User: My target is phycocyanin, a light-harvesting protein, from Pseudanabaena sp. PCC 7367.

Target sequence: MFTITRSFEGMILEPERSYLQDNDLRELEQYAHSFTDRLKAYELVRDYADEIVLDALKRLAADYPEQARANKQDKCQYDMTIVLRYMALSMLREDEHFFRDKMIDWLGTVITSSHVRAECADGYTKLYKVISSRLPANRAVMFKPYIDIAIATFKGSLQ

Starting 94-residue minibinder: MEELLEKIAEIETVEDLADVLQDVIVELKKLVKSGDKEGAEEILDYLEEKGAKLKKAEDSSDDGDDEAIELALIVELVDGLKKLLKVVIKYLEN

Structure prediction before any mutation:
């Protein structure tokens, strides 16, 4: 269930409520307007995703020169691209819960090594620095909550 | 109204959906104010028809590519709009 129905679940779906006023629709209007702004940020990341990921991986490589970068470059690029696309989609939906669930499900199928998880977490720090350098500040900031979720997910798995 | 219904029938992209979302909200405000249940039912009918077509396309798509991921978003947002219209219709019956 996406954010618009969740936001109104307690106000509109109650069977005994008899009102639906301009006030109740104001949140829907705010969602529609903010969706347009989020779409602009989504398109920037979608359109430049490959460049953003490659730049982030270059920055990561500077910090981890001895690790299996040479043999894992294509896998890391593929994985980070998938996460970035879900991140952008989740930001467009304005749905952090959706992204957290996707990250947990994805991590359960692909990454178990503690060394890989630590490097991946730092990779997403690099990813946000690249996003911040390439997008206007008011667009880049929309991604911060989702970057934090990605980092926290990898760190939680570093037990 | 007729322009909105055509836009709903032609939803294919997240850009189309953003446009429809704005127009649906504007129209819903008019329908609620005027008590026009039949207008709300017509929007719901179009959303149900388009939602079924989009869901069929989603079920036929390959997982994991960009177009499949965006299509899944569009299906979910159309489903959310359908739920919103059902709530509005229920209020207008009272």
């Amino acid at each position: 269930m996406f954010t618009i129905t969740r936001s109104f679940e307690g106000m509109i779906l109650e069977p005994e409520r008899s009102y639906l006023q301009d006030n109740d629709l104001r949140e829907l209007e705010q969602y529609a307007h903010s969706f347009t702004d989020r779409l602009k940020a989504y398109e920037l990341v979608r359109d430049y995703a490959d460049e953003i990921v490659l730049d982030a991986l270059k920055r990561l490589a500077a910090d981890y020169p001895e690790q299996a970068r040479a043999n894992k470059q294509d896998k890391c690029q593929y994985d980070m691209t998938i996460v970035l696309r879900y991140m952008a989609l989740s930001m467009l939906r304005e749905d952090e819960h959706f992204f957290r669930d996707k990250m947990i499900d994805w991590l359960g199928t692909v990454i178990t090594s503690s060394h890989v998880r630590a490097e991946c977490a730092d990779g997403y720090t690099k990813l946000y620095k690249v996003i911040s350098s390439r997008l206007p500040a008011n667009r880049a900031v929309m991604f911060k909550p989702y970057i934090d979720i990605a980092i926290a997910t990898f760190k939680g798995s570093l037990q | 109204m007729e322009e909105l219904l055509e836009k709903i029938a032609e939803i294919e992209t997240v850009e189309d959906l953003a446009d429809v979302l704005q127009d649906v909200i504007v129209e819903l405000k008019k329908l609620v104010k005027s008590g026009d249940k039949e207008g709300a039912e017509e929007i719901l009918d179009y959303l149900e028809e388009k939602g079924a077509k989009l869901k069929k396309a989603e079920d036929s798509s390959d997982d994991g590519d960009d177009e499949a991921i965006e299509l899944a978003l569009i299906v979910e947002l159309v489903d959310g709009l359908k739920k919103l219209l059902k709530v509005v219709i229920k209020y207008l019956e009272n």

Where does the binder sit?

Model: Its helices 2 and 4 lie against a mostly helical site that mixes hydrophobic and charged side chains. Every structure and effect described here is computed rather than measured. Each variant is compared with the template, the best design so far.

User: I'm considering ordering the binder with Glu15 to Arg and Leu77 to Trp. Does it bind better or worse?

Model: Neither, it's predicted to be about the same. On helix 2, Arg15 trades a salt bridge with target Arg46 for one with Glu43. On helix 4, Trp77 keeps target Phe35 and exchanges Phe2 for Tyr31. These trades may cancel, and the starting design remains the template.

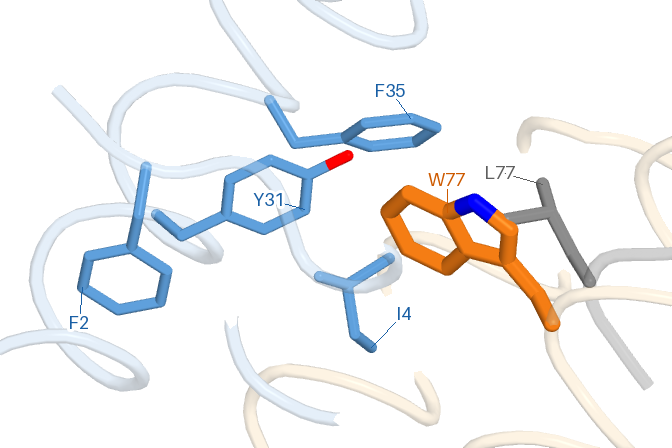
Leu77 to Trp near target Phe2, Tyr31 and Phe35, with the old side chain gray, the new orange and target residues blue. Here and below, any dashes link polar atoms that lie close in one sampled model; a bond that most other predictions lack is treated as absent in the text.

User: Do Leu84 to Ile and Val87 to Ile reduce affinity?

Model: No, they raise predicted affinity. On helix 4, Ile84 adds target Phe8 while keeping Leu28. Val87 only grazes target Ile12, whereas the longer Ile87 rests against Phe8, Glu9 and Ile12. Fuller hydrophobic packing probably helps, and both mutations enter the template.

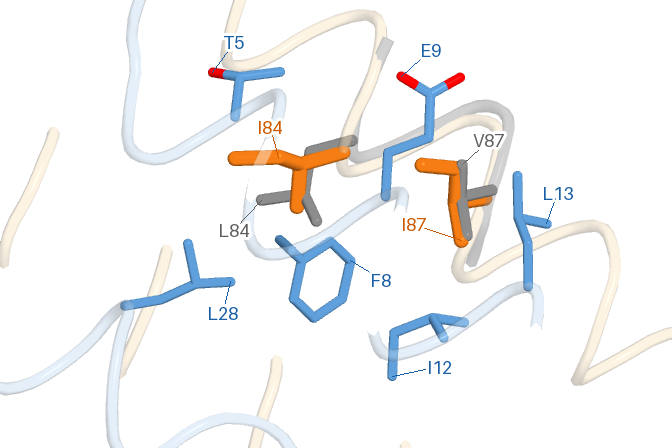
Leu84 to Ile and Val87 to Ile beside target Phe8, Ile12 and Leu28.

User: Do Leu73 to Lys and Glu76 to Arg make a better binder?

Model: No, a far worse one in the prediction, with no reliable placement on the target. In the template's helix 4, Leu73 nestles among target Phe2, Leu89, Leu92 and Arg93, and Glu76 pairs with that arginine. Positive charges here plausibly repel it and spoil the packing.

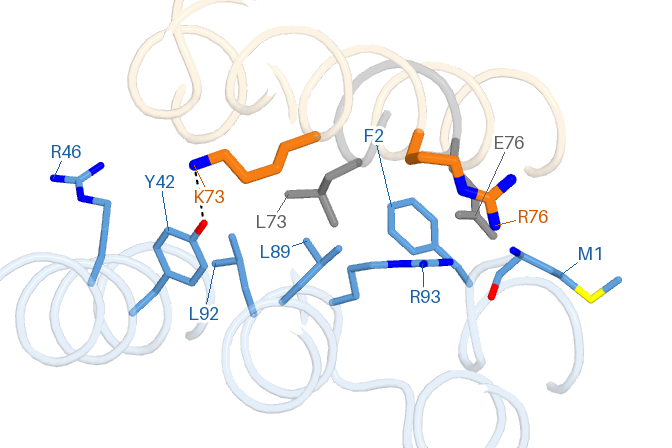
Leu73 to Lys and Glu76 to Arg with target Leu89, Leu92 and Arg93.

User: How would binding shift with Ile84 to Leu and Ile87 to His?

Model: It is expected to weaken. Leu84 still touches target Phe8 and Leu28, while His87 leaves target Phe8 and Glu9 for Met11, keeping Ile12. A polar ring may suit this greasy patch less well, though the reversal at 84 could contribute.

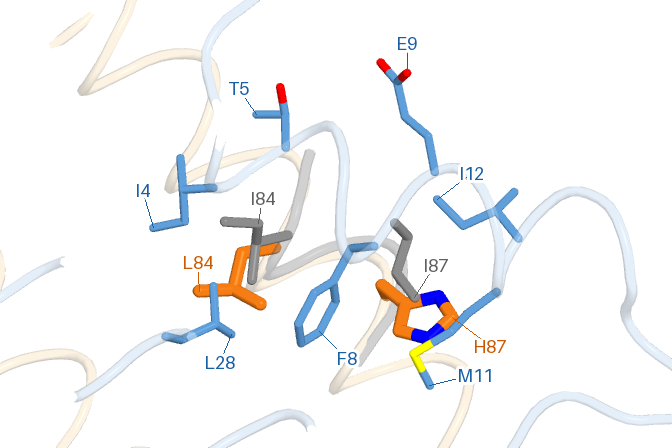
Ile84 to Leu and Ile87 to His near target Phe8, Met11 and Ile12.

User: Does the variant with Val14 to Met and Glu70 to Lys show enhanced affinity?

Model: No, computed affinity is greatly diminished. Either side chain at 14, on helix 2, touches target Leu39. On helix 4, Glu70 hydrogen-bonds to target Tyr42 and forms a salt bridge with Arg46. Lysine loses both and puts a positive charge beside that arginine, the likelier cause.

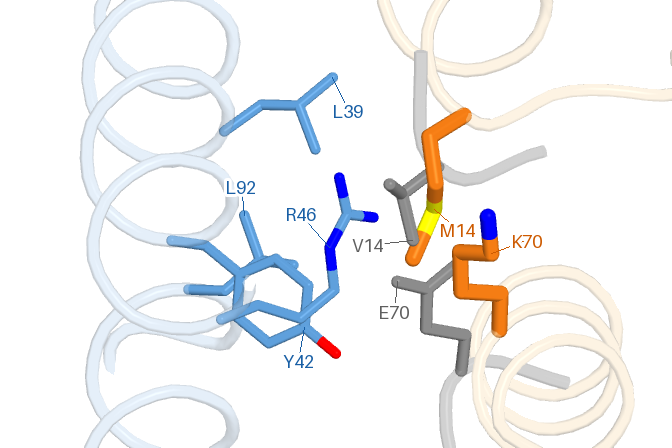
Val14 to Met and Glu70 to Lys with target Leu39, Tyr42 and Arg46.

User: Is binding better or worse with Ile11 to Leu and Tyr91 to Gln?

Model: Neither, modelled binding is about the same. Loop position 11 makes no lasting target contact either way. Near the end of helix 4, Tyr91 lies against target Ile12 and the Arg17 to Leu20 loop. Gln91 packs less but hydrogen-bonds with that loop's backbone, which may compensate.

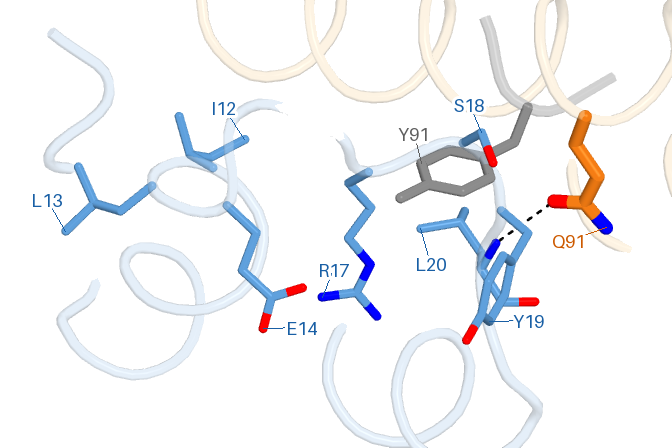
Tyr91 to Gln beside target Ser18, Tyr19 and Leu20.

User: Do Glu15 to Phe and Lys90 to Leu reduce affinity?

Model: No, they leave predicted affinity roughly as is. Phe15 gives up the bridge to target Arg46, but escapes repulsion from Glu43 and reaches Leu39, perhaps an even exchange. Position 90, on helix 4, only brushes target Leu13 before and after.

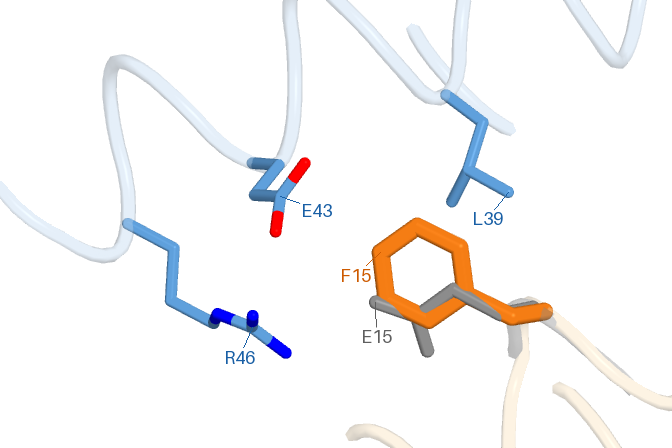
Glu15 to Phe near target Leu39, Glu43 and Arg46.

User: Do Glu15 to Asp and Ile25 to Ala improve the binder?

Model: Yes, they are predicted to, and both join the template. Asp15 loses the bridge to target Arg46 and stays near Glu43, which hardly explains a gain. On helix 2, Ala25 keeps isoleucine's contacts with target Leu28 and Glu29. Its smaller size may let the helices settle differently, as binder Val32 now reaches target Leu25.

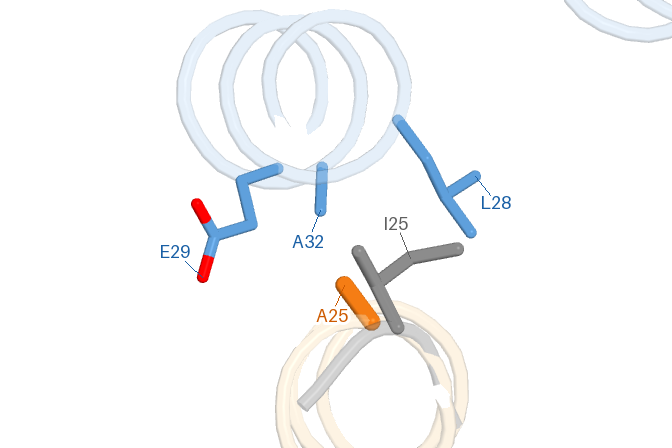
Ile25 to Ala with target Leu28, Glu29 and Ala32.

User: How would binding respond to Gln22 to Thr and Lys29 to Asp?

Model: It would likely weaken, according to the prediction. Both sit on helix 2. The shorter Thr22 loses glutamine's hydrogen bond to target Thr36, and Asp29 loses lysine's salt bridge with target Glu29. Either loss could matter.

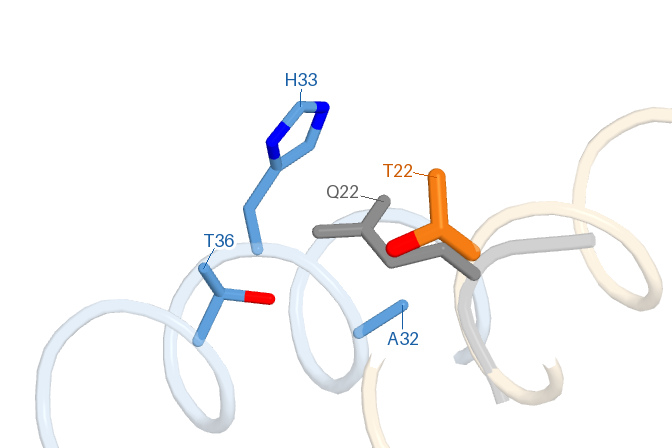
Gln22 to Thr beside target Ala32, His33 and Thr36.

User: Is affinity enhanced by Asp15 to Glu, Lys37 to Val and Asp65 to Ser?

Model: No, computed affinity is comparable. Either acid at 15 sits near target Glu43, while binder positions 37, on helix 3, and 65, in a loop, never settle against the target. This hints that Ala25 matters more than Asp15 in their shared gain.

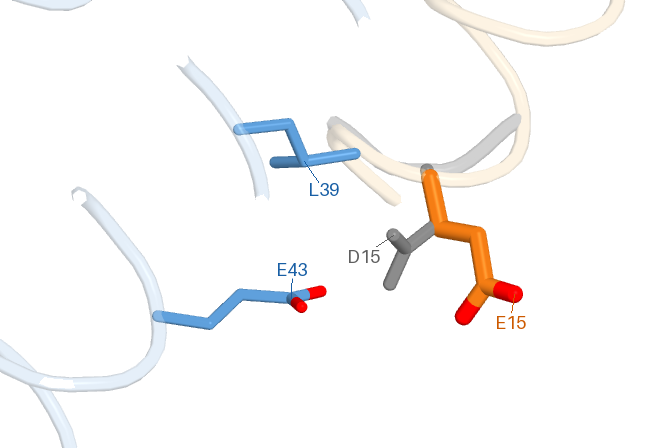
Asp15 to Glu near target Leu39 and Glu43.

User: If I order Leu21 to Pro with Ile87 to Tyr, should I expect better or worse binding?

Model: Worse; predicted binding drops sharply. Leu21 lies against target Tyr31, Ala32 and Phe35. Proline loses Tyr31 and may distort helix 2, since neighboring binder Ala18 and Gln22 lose interactions too. Tyr87 keeps target Phe8 and Ile12 and reaches Met11 and Leu20, but its bulk could also be a burden.

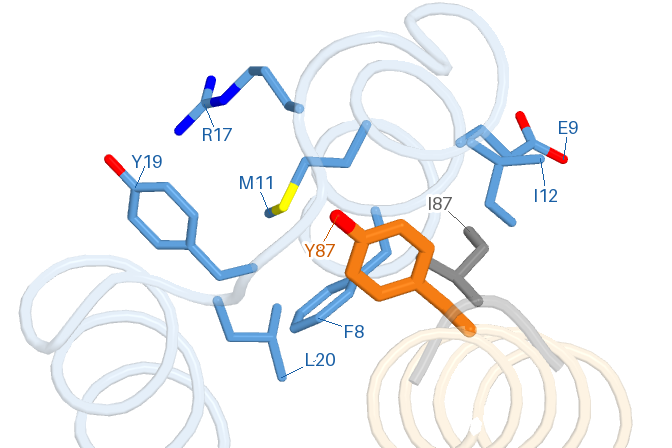
Ile87 to Tyr with target Phe8, Met11, Ile12 and Leu20.

User: Do Glu76 to Ile, Gly80 to His and Tyr91 to Val reduce affinity?

Model: Yes, modelled affinity falls steeply, and the binder's position becomes too uncertain to read contacts. These helix 4 mutations remove the partner of target Arg93, add bulk near Thr5 and take the ring away from the target's Tyr19 loop. Any of them might contribute.

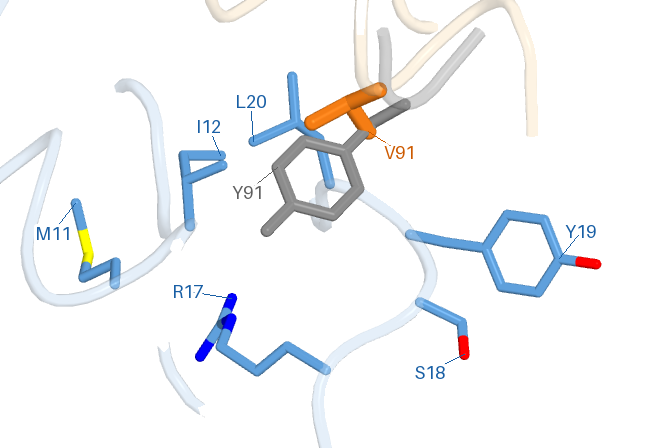
Tyr91 to Val with target Ser18, Tyr19 and Leu20.

User: Do Leu21 to Ile, Glu76 to Arg and Lys90 to Leu make a better binder?

Model: No, it is predicted to be far worse. Ile21 loses target Phe35, and position 90 stays peripheral. Arg76 finds salt bridges with target Glu9 and Asp95, but faces Arg93 with a like charge. The new pairings apparently cannot offset that repulsion and the lost packing.

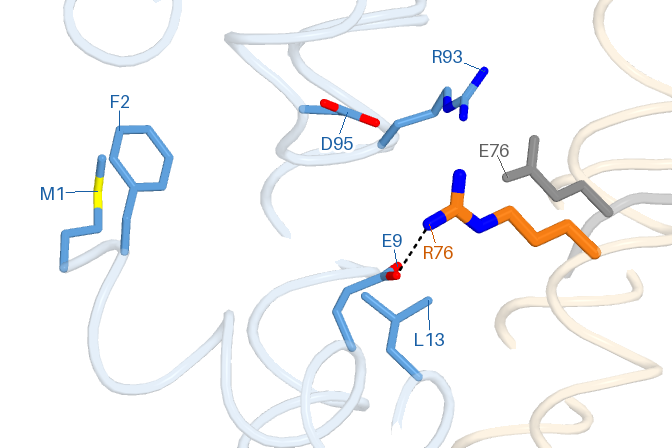
Glu76 to Arg among target Glu9, Arg93 and Asp95.

User: How would binding shift with Asp15 to Ile and Glu70 to Ser?

Model: It is expected to weaken greatly. Ile15 removes a like charge near target Glu43 but makes little contact. Ser70 seems too short to hold target Tyr42 and Arg46, and binder Asp66 loses its bridge to target Arg85. Since position 15 tolerates varied side chains, losing Glu70 is the stronger suspect.

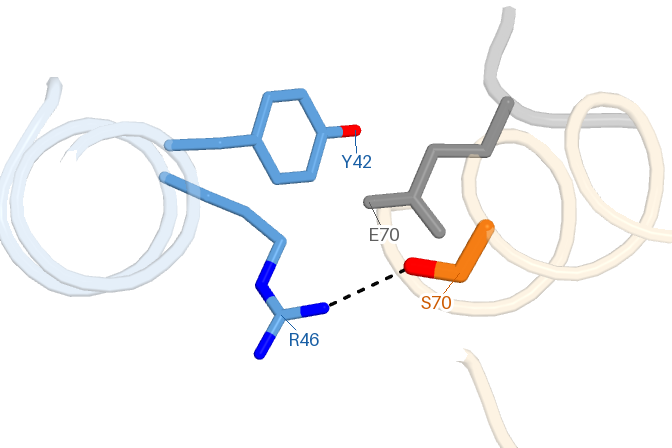
Glu70 to Ser beside target Tyr42 and Arg46.

User: Does the variant with Ala18 to Gly and Glu76 to Ala show enhanced affinity?

Model: No, predicted affinity is diminished. Gly18 lacks the methyl group that rests on target Phe35 and may loosen helix 2. Ala76 gives up target Met1, Phe2 and the Arg93 salt bridge. Their effects can't be separated here.

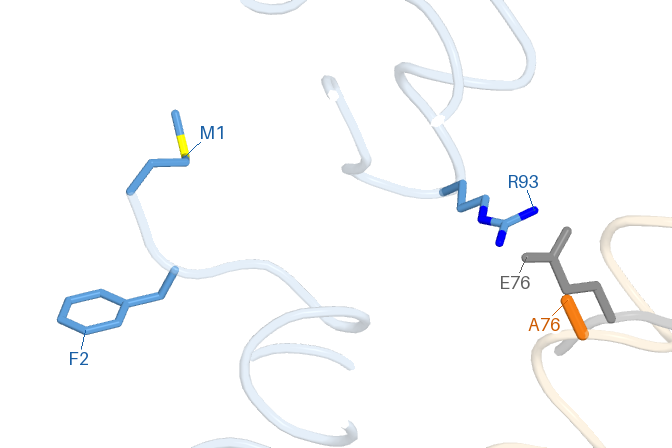
Glu76 to Ala near target Met1, Phe2 and Arg93.

User: Does Ala18 to Gln with Lys29 to Arg bind better or worse than the template?

Model: Worse; computed binding drops. Gln18 keeps target Phe35 and adds Leu39 and a hydrogen bond to Thr36. Arg29 keeps the bridge to target Glu29 and adds one to Asp22. Those gains don't explain the drop, but losses elsewhere might, including binder Leu21's contact with target Tyr31.

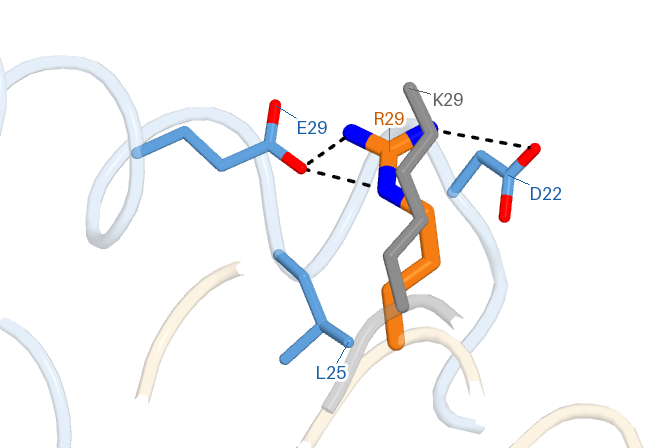
Lys29 to Arg with target Asp22, Leu25 and Glu29.

User: Do Ile69 to Glu, Leu77 to Glu and Asp79 to Ala reduce affinity?

Model: No, they raise predicted affinity, and all three helix 4 mutations enter the template. Glu69 touches target Leu89 as isoleucine does, and position 79 has no stable target contact either way. Glu77 trades leucine's packing against target Phe2 and Phe35 for Thr3 and Ile4, hydrogen-bonding to the Ile4 backbone and Tyr31. These bonds plausibly anchor the target's N-terminal segment, though no variant isolates Glu77.

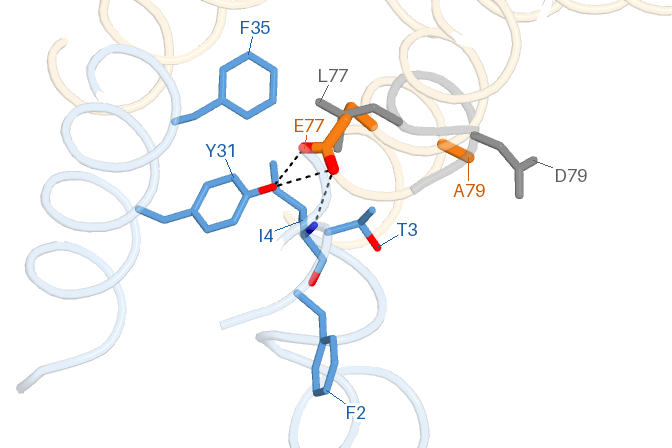
Leu77 to Glu and Asp79 to Ala with target Thr3, Ile4 and Tyr31.

User: Do Glu69 to Met and Tyr91 to Asp make a better binder?

Model: No, a worse one as modelled. Met69 keeps target Leu89 and adds Tyr86. Asp91 keeps target Leu20, bonds to its backbone and adds Tyr19. The contacts don't account for the decline.

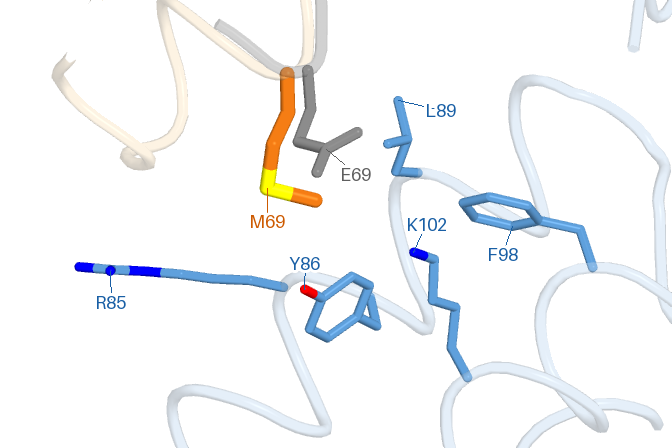
Glu69 to Met near target Tyr86 and Leu89.

User: Which design is best overall?

Model: The one carrying Glu15 to Asp, Ile25 to Ala, Ile69 to Glu, Leu77 to Glu, Asp79 to Ala, Leu84 to Ile and Val87 to Ile. It is predicted to bind far better than the start, with a confidently modelled interface.

Its sequence: MEELLEKIAEIETVDDLADVLQDVAVELKKLVKSGDKEGAEEILDYLEEKGAKLKKAEDSSDDGDDEAEELALIVEEVAGLKKILKIVIKYLEN

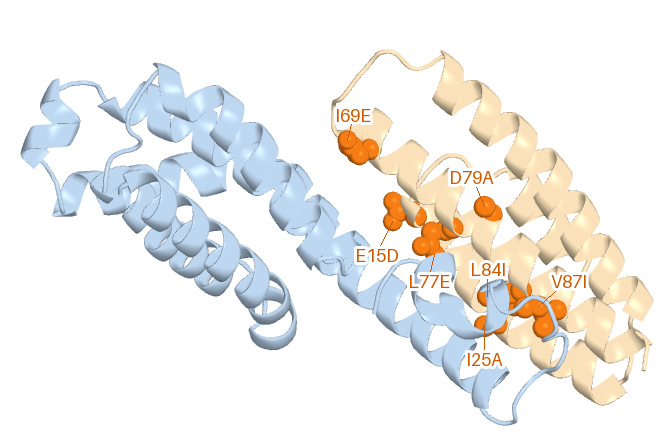
The whole final complex, with the target pale blue, the binder pale orange and side chains that differ from the start as orange spheres.

User: What does this target want from a binder?

Model: On helix 4, the predictions favor acids facing the target's arginines: binder Asp66, Glu70 and Glu76 meet target Arg85, Arg46 and Arg93, respectively. They also favor hydrophobic packing, with Leu73 against target Phe35 and Leu92, and isoleucines at 84 and 87 over target Phe8, Met11 and Ile12. Glutamate appears to suit position 77, where it can accept hydrogen bonds.

On helix 2, they favor small alanines at 18 and 25 flanking Leu21, which covers target Tyr31 and Phe35. Long polar side chains, Gln22 and Lys29, reach target Thr36 and Glu29. Binder position 15 is permissive, while 91 tolerates glutamine as well as tyrosine.

The predictions argue against removing or reversing the charges at binder 70 and 76, lysine at 73, proline or glycine within helix 2, and polar rings at 87. Each of these comes with other mutations, so its individual effect remains an inference.